Student: The target is a DUF4166 domain-containing protein from Stappiaceae: MPRTLYQTILGPELDKVPVEIRRMHSFARVAQGTADVIRGSSWGARLVCRLAKLPEARTGVPVETSFEPIAGGERWTRRFDGQPFQTDMMAGKGEAYPCMLERLGPFLFKMQVTASEQGIDITPAEVSLGPLSLPLCLAPRAVGRERVVNGRYSFSVEVTFPLIGKVFGYNGRLEPAVLIDDAETV

The starting binder is: RRRRRRDDDDDEDDEEVYADARFFYFMFAMSDDPRAQRLAERLGRLLERGLREGKDVDEYEDVIAEAFR

Here is the predicted structure of the unmutated complex.
């Protein structure tokens, strides 16, 4: 059975999470649901969103997420009311902790992925902006959570900058819609 | 109806812009990368001039935008 990104990053640790989260990251090719996208309102927050081409703020919109295999990882495409927001995700290598790399606009985040009975927590470990290496205490922080709320897979992501505060975030809930095996039998 | 005092940016507070721009200045200045240090020098000069003569938001944005390429 081909290994997904989270199966590669977490291995046996993936068994710790609730079944709804494990199933999403083991068998889903496409998931669908609803989401909110939030932007910060300060001058700096608006500038970052514009320069990094982040999605527009939206409330209670349909979302579709696809998990497409690529060389060395997965391409995750979120469509907020049809508007695509795509990130390339890679398993980190040579780290003492489960590690994921994510490109978000010009930012490359190296993040720790932690699995527990509550779900998945994604926390920053290293960040660069284009070719610039940033000290973590002054770098943006991308924090993610995956949980089960009222029996449903739920996710949240928040990007904050020190002093500026919240710049961007999104949250929602998803259900698997197309499974890996179903997509491969076409 | 209401015309903006600053060209296209009616939501900006002078204190907010200075605070956010100073954050970008520190973010660049505390990096060991020479390219970031050059951006910090440019942004620092603009901030110092802005305190004396009034700020030009477009110039701040131009410097910061180089980091996003």
């Amino acid at each position: 059975m081909p290994r997904t990104l989270y199966q590669t990053i977490l291995g046996p640790e993936l068994d710790k999470v609730p079944v709804e989260i494990r199933r999403m990251h083991s068998f889903a090719r496409v998931a669908q649901g609803t989401a909110d996208v939030i932007r910060g309102s300060s001058w700096g927050a608006r500038l970052v969103c514009r320069l990094a081409k982040l999605p527009e703020a939206r409330t209670g919109v349909p979302v579709e997420t696809s998990f497409e295999p690529i060389a060395g990882g997965e391409r995750w495409t979120r469509r907020f009311d049809g508007q695509p927001f795509q990130t390339d995700m890679m398993a980190g290598k040579g780290e003492a902790y489960p590690c994921m790399l994510e490109r978000l606009g010009p930012f490359l985040f190296k993040m720790q992925v932690t699995a527990s009975e509550q779900g998945i927590d994604i926390t920053p470990a290293e960040v660069s902006l284009g070719p610039l290496s940033l000290p973590l205490c002054l770098a943006p922080r991308a924090v993610g959570r995956e949980r089960v709320v009222n029996g449903r897979y739920s996710f949240s992501v928040e990007v904050t900058f020190p002093l500026i505060g919240k710049v961007f975030g999104y949250n929602g809930r998803l259900e698997p819609a197309v499974l890996i095996d179903d997509a491969e039998t076409v | 109806r209401r015309r903006r005092r600053r060209d296209d940016d009616d939501d900006e507070d002078d204190e907010e812009v200075y605070a956010d721009a100073r954050f970008f200045y520190f973010m660049f200045a505390m990096s060991d990368d020479p390219r970031a240090q050059r951006l910090a020098e440019r942004l620092g000069r603009l901030l110092e001039r802005g305190l004396r003569e009034g700020k030009d938001v477009d110039e701040y944005e131009d410097v910061i935008a180089e980091a996003f390429r």

Tutor: All structures here are computed, and the effects on binding are predicted from those modelled interfaces rather than measured.

Student: What happens with E16Y and E61W?

Tutor: The predicted effect is strongly negative. In the starting binder, Glu16 on helix 1 hydrogen-bonds to the backbone of target Trp43, while Glu61 on helix 3 hydrogen-bonds to that tryptophan and forms a salt bridge with target Arg50. Aromatic rings may be poor substitutes for these carboxylates, but the variant cannot be placed reliably. The starting binder remains the parent sequence.

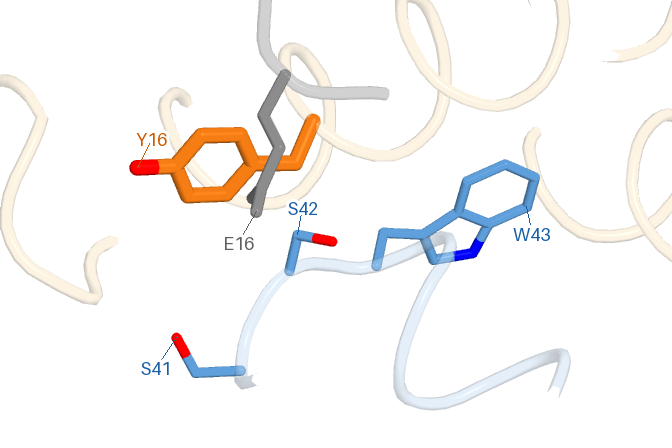
E16Y near target Ser41, Ser42 and Trp43, overlaid on the earlier pose, with the old side chain gray, the new one orange and target residues blue. Each close-up shows one of several predicted models, with close polar atoms joined by dashes; some don't hold up in repeat predictions, and the text doesn't count them.

Student: What about D20Q and F23Q, both on helix 1?

Tutor: This variant is expected to be a much stronger binder. Gln20 keeps the hydrogen bonds Asp20 made to target Ser42 and the Gly44 backbone. Phe23 offered only nonpolar contact, whereas Gln23 still lies against target Phe161, Leu163 and Ile164 and also hydrogen-bonds to the backbones of Leu138 and Leu163. The binder's Phe26 now reaches those leucines too. Satisfying backbone groups within a greasy patch plausibly helps, though the edits are not separated. Both enter the parent sequence.

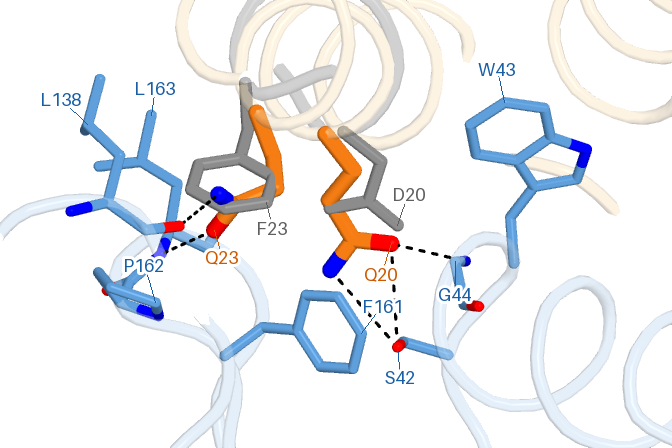
D20Q and F23Q with target Ser42, Trp43, Gly44, Leu138 and Phe161 to Leu163.

Student: And V17I with D33E?

Tutor: It underperforms badly in silico. The binder's Val17 rests against target Trp43, and Asp33, in a loop, only grazes target Pro131 and Leu132. Each edit adds just one carbon, yet no dependable pose emerges, so the contacts cannot explain the drop.

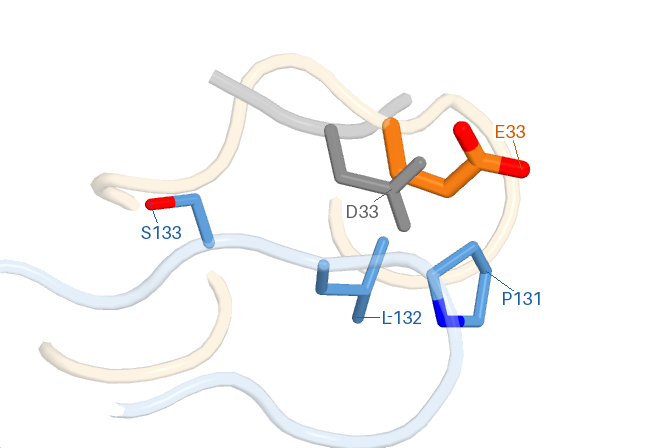
D33E beside target Pro131, Leu132 and Ser133.

Student: How do A19R and Q20N fare?

Tutor: They are predicted to improve binding. Ala19 had no lasting contact, but Arg19 is long enough to reach target Leu163. The shorter Asn20 keeps its hydrogen bonds to target Ser42 and Gly44 and adds one to the Leu163 backbone, apparently tying two stretches of the target together. Either edit could contribute, and both are carried forward.

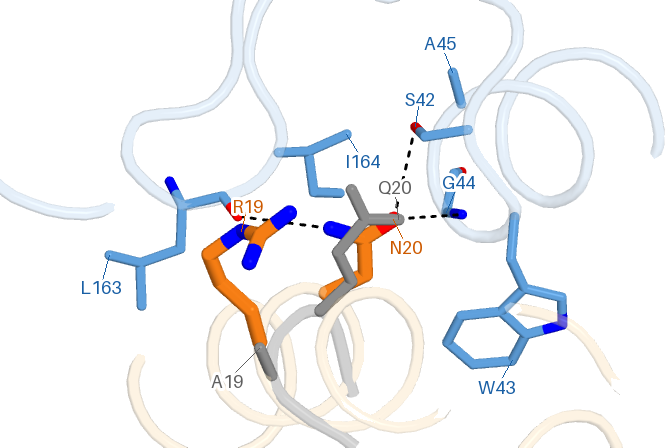
Q20N and A19R among target Ser42 to Ala45, Leu163 and Ile164.

Student: What do Q23N and F26I do?

Tutor: The model makes this variant far less likely to bind. Asn23 keeps the backbone hydrogen bond to target Leu163 but loses the one to Leu138, along with contact with Phe161 and Ile164. Ile26 only brushes the leucines that Phe26 covered, and the binder's Asn20 loses its bond to Leu163. Both replacements seem to lack reach.

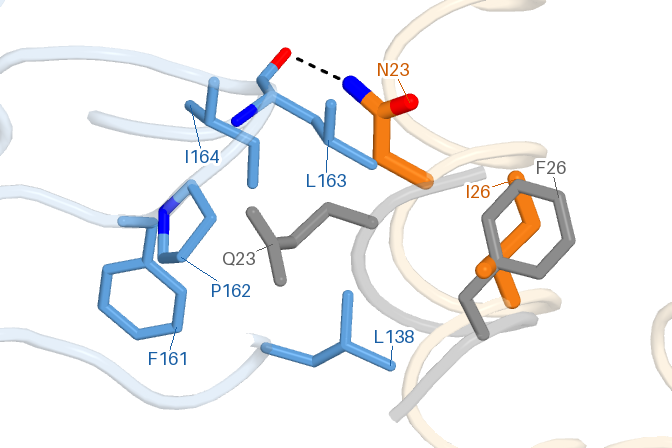
Q23N and F26I facing target Leu138 and Phe161 to Ile164.

Student: What about Y60E and A67Q on helix 3?

Tutor: The effect is predicted to be strongly negative. Tyr60 lay against target Trp43, whereas Glu60 finds no consistent partner. The binder adopts a different pose, in which position 67, formerly at the fringe of target Leu129 and Leu132, forms a backbone hydrogen bond with target Arg173. Losing a ring beside Trp43 may undermine the original arrangement.

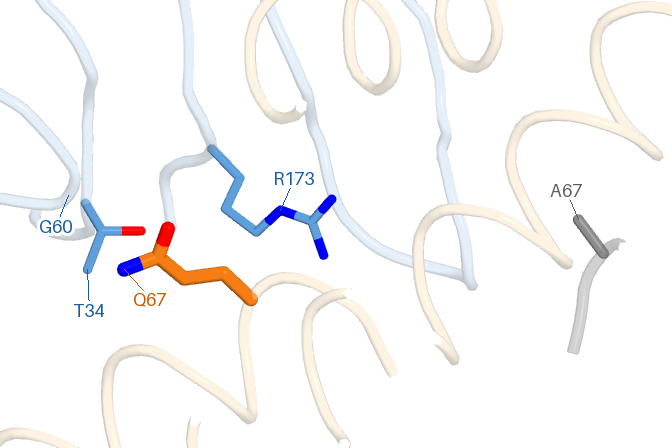
A67Q with target Thr34, Gly60 and Arg173, the old binder overlaid on the new pose.

Student: And A36F with V57I?

Tutor: This one is expected to be a weaker binder. On helix 2, Ala36 touched target Leu132, while the larger Phe36 meets Pro106 and Leu129 in a shifted pose. Ile57 loses the contact Val57 had with target Trp43, and the binder's Val17 and Asn20 also slip off it. The new nonpolar contacts apparently do not repay that loss.

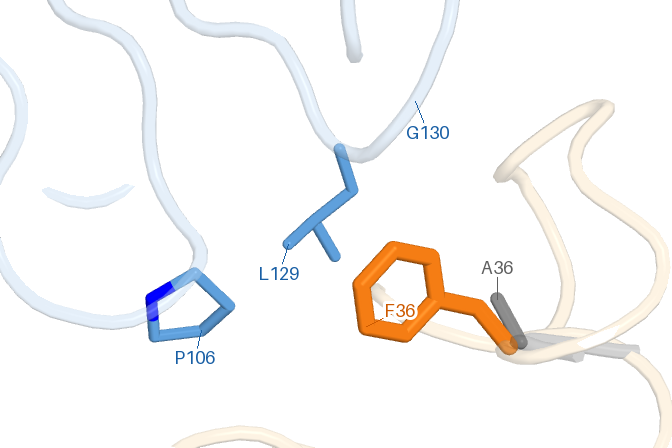
A36F near target Pro106, Leu129 and Gly130, the old binder overlaid on the new pose.

Student: What comes of N20G and A21K?

Tutor: They are predicted to impair binding severely. Glycine has no side chain to maintain Asn20's hydrogen bonds, and it tends to destabilize helices. Ala21 sat against target Trp43, where a long, charged lysine may not fit. Neither new residue holds a contact, and the pose moves.

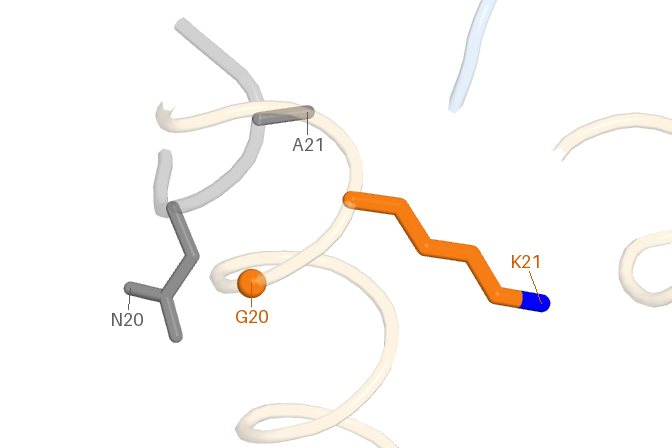
N20G and A21K, the old binder overlaid on the new pose, with no target residue close enough to draw.

Student: How about D10E and M30A?

Tutor: The variant outperforms the parent sequence in silico. Position 10, in a loop, makes no regular contact with either side chain. At the end of helix 1, Ala30 gives up most of Met30's contact with target Pro135 and Leu138. The binder's Ser31, Asp33 and Ala36 also release the target's Leu132–Ser133 stretch, but its Met27 gains target Phe107 and its Phe28 gains Leu129. Less bulk may let the helix settle better, though that is an inference from paired edits. Both are kept.

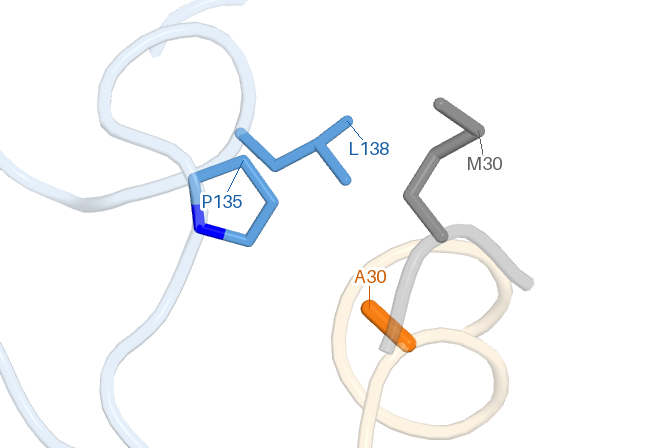
M30A beside target Pro135 and Leu138.

Student: What happens with V57K and I64V?

Tutor: Binding is predicted to be much weaker. Val64 still meets target Leu47, as Ile64 did, and adds Leu51, but Lys57 abandons target Trp43. The binder's Asn20 also loses Trp43 and its hydrogen bond to Leu163. As with isoleucine, replacing Val57 coincides with a looser grip on the tryptophan.

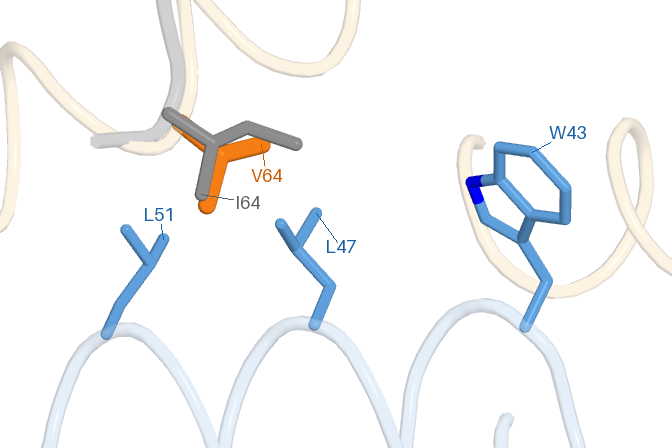
I64V with target Trp43, Leu47 and Leu51.

Student: And E16Y, this time with A67N?

Tutor: By the model, it is much less likely to bind. The binder's Ala67 only skims target Pro106, while Glu16 touches target Ser42 and bonds to the Trp43 backbone. The variant has no trustworthy pose. That has now happened with Tyr16 alongside different partner edits, which casts suspicion on it without isolating it.

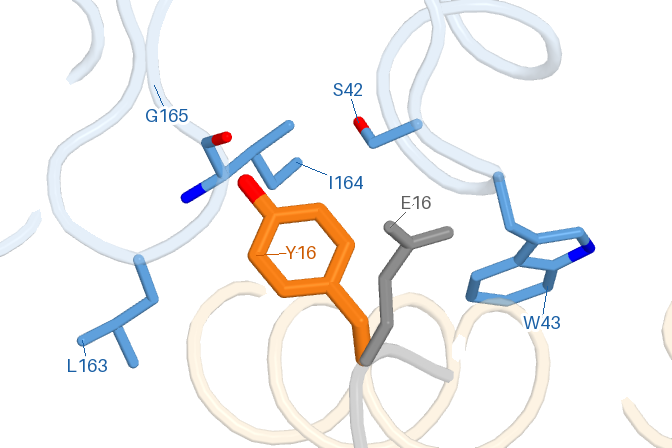
E16Y near target Ser42, Trp43 and Leu163 to Gly165, overlaid on the earlier pose.

Student: What about E12V and A65G?

Tutor: The predicted effect is roughly neutral. In the binder's early loop, Glu12 has no stable contact in the parent sequence, and Val12 just skirts target Arg46. Gly65 gives up most of Ala65's contact with target Leu51, suggesting that this methyl group contributes little. Neither edit is kept.

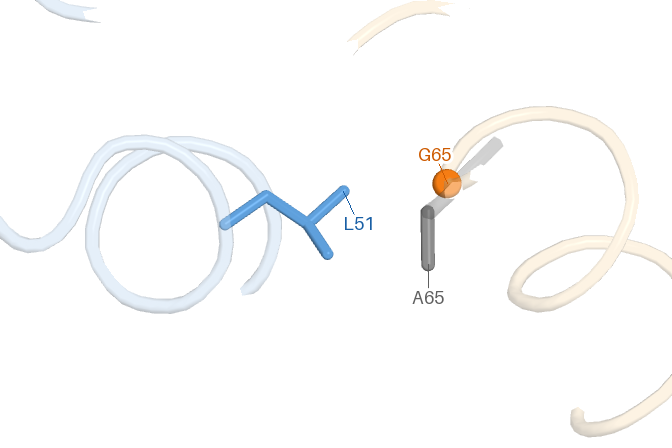
A65G opposite target Leu51.

Student: How do V17T and F26E fare?

Tutor: They are predicted to impair binding greatly. Thr17 swaps one of valine's methyl groups for a hydroxyl and mostly loses target Trp43. Glu26 keeps target Leu138 but not Leu163, and the binder's Asn20 loses its bond to Leu163. Both edits put polar groups against nonpolar surfaces, a likely cost.

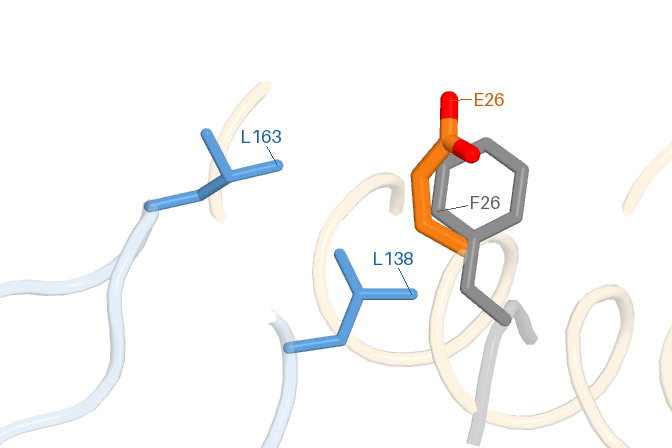
F26E facing target Leu138 and Leu163.

Student: And F26Y with I64W?

Tutor: This variant falls far short of the parent sequence in silico. Tyrosine adds a hydroxyl to the ring that lay on target Leu138 and Leu163, and tryptophan is much bulkier than the Ile64 beside target Leu47. Crowding is possible, but without a credible pose the cause stays open.

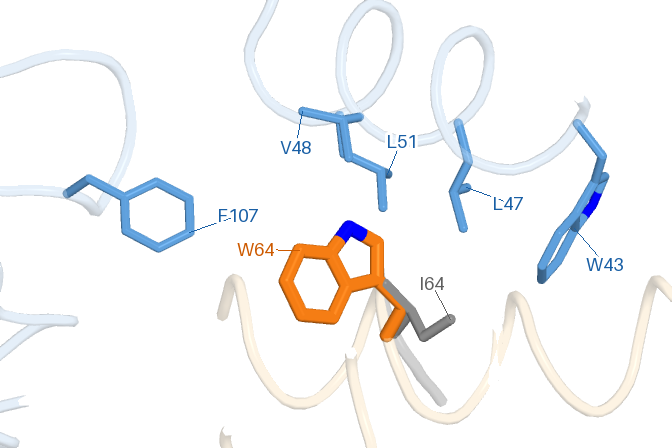
I64W among target Trp43, Leu47, Val48, Leu51 and Phe107.

Student: What do A21L and F26L do?

Tutor: The predicted effect is negative. Leu21 touches target Trp43, as alanine did. Leu26 keeps target Leu138 but misses Leu163, and although the binder's Arg22 now reaches Leu163, Asn20's hydrogen bond to it disappears. Being nonpolar may not be enough at position 26, where a broad ring spans both leucines.

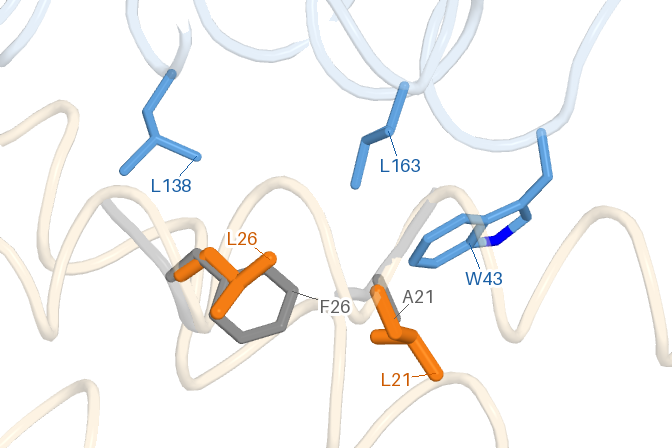
F26L and A21L with target Trp43, Leu138 and Leu163.

Student: What about N20F and F26I?

Tutor: Expect a much weaker binder, according to the model. Phe20 spreads onto target Leu47 and Val48 but makes none of Asn20's hydrogen bonds, and the binder's Ala21 and Tyr60 lose target Trp43. Ile26 retains only target Leu138. Added nonpolar contact seems a poor trade for the polar network, though Ile26 may share the cost.

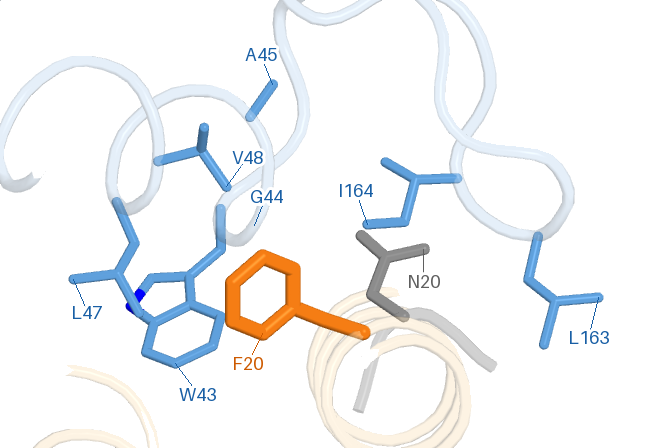
N20F among target Trp43 to Ala45, Leu47, Val48, Leu163 and Ile164.

Student: And R22K with A65L?

Tutor: The predicted effect is strongly negative. Lys22, like Arg22, hardly meets target Leu163, and Leu65 contacts target Leu51 as alanine did. Elsewhere, the binder's Phe28 loses target Leu129 and its Phe68 loses Ala52. Since glycine was tolerated at position 65, leucine's bulk may be the problem, but the contacts do not clearly account for so large a drop.

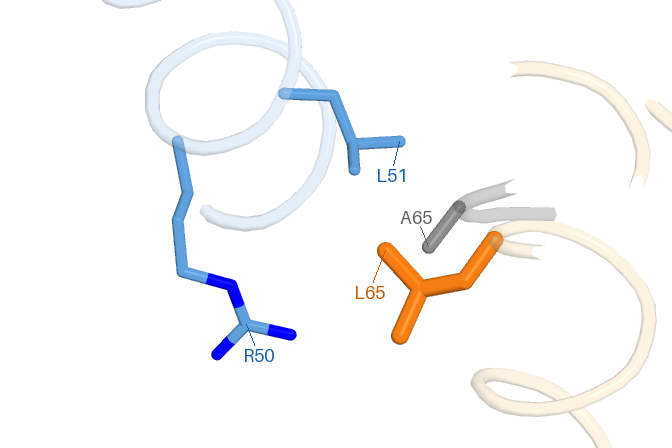
A65L beside target Arg50 and Leu51.

Student: Which design is best overall?

Tutor: The one carrying D10E, A19R, D20N, F23Q and M30A. It far outperforms the starting binder in silico, and its interface is modelled with confidence.

Its sequence is: RRRRRRDDDEDEDDEEVYRNARQFYFMFAASDDPRAQRLAERLGRLLERGLREGKDVDEYEDVIAEAFR

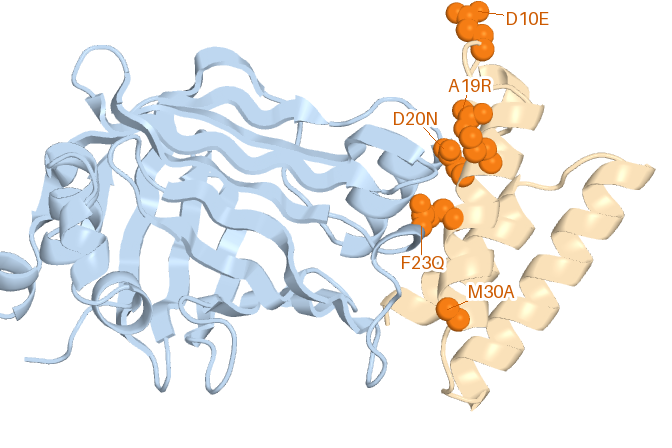
The final complex, with the target pale blue, the binder pale orange and side chains that differ from the start as orange spheres.

Student: So what does this target want from a binder?

Tutor: The predictions favor enclosing target Trp43 between two helices, using the binder's Val17, Ala21, Val57 and Tyr60 for nonpolar contact and its Glu16 and Glu61 for hydrogen bonds, with Glu61 also pairing with target Arg50. They favor amides that reach the target's backbone: a short Asn20 linking Gly44 and Leu163, and a longer Gln23 linking Leu138 and Leu163.

Around these, the binder's Phe26 covers both leucines, with Arg19 alongside, while Phe24, Met27, Phe28, Ile64 and Phe68 meet the neighboring nonpolar surface. Small residues appear to suit positions 30 and 65. The predictions discourage tyrosine at 16, glycine or phenylalanine at 20, shortening Gln23, replacing Phe26, extra bulk at 64 or 65, and swapping the nonpolar residues around target Trp43 for polar ones. Because the edits came in pairs, each single-position preference remains an inference.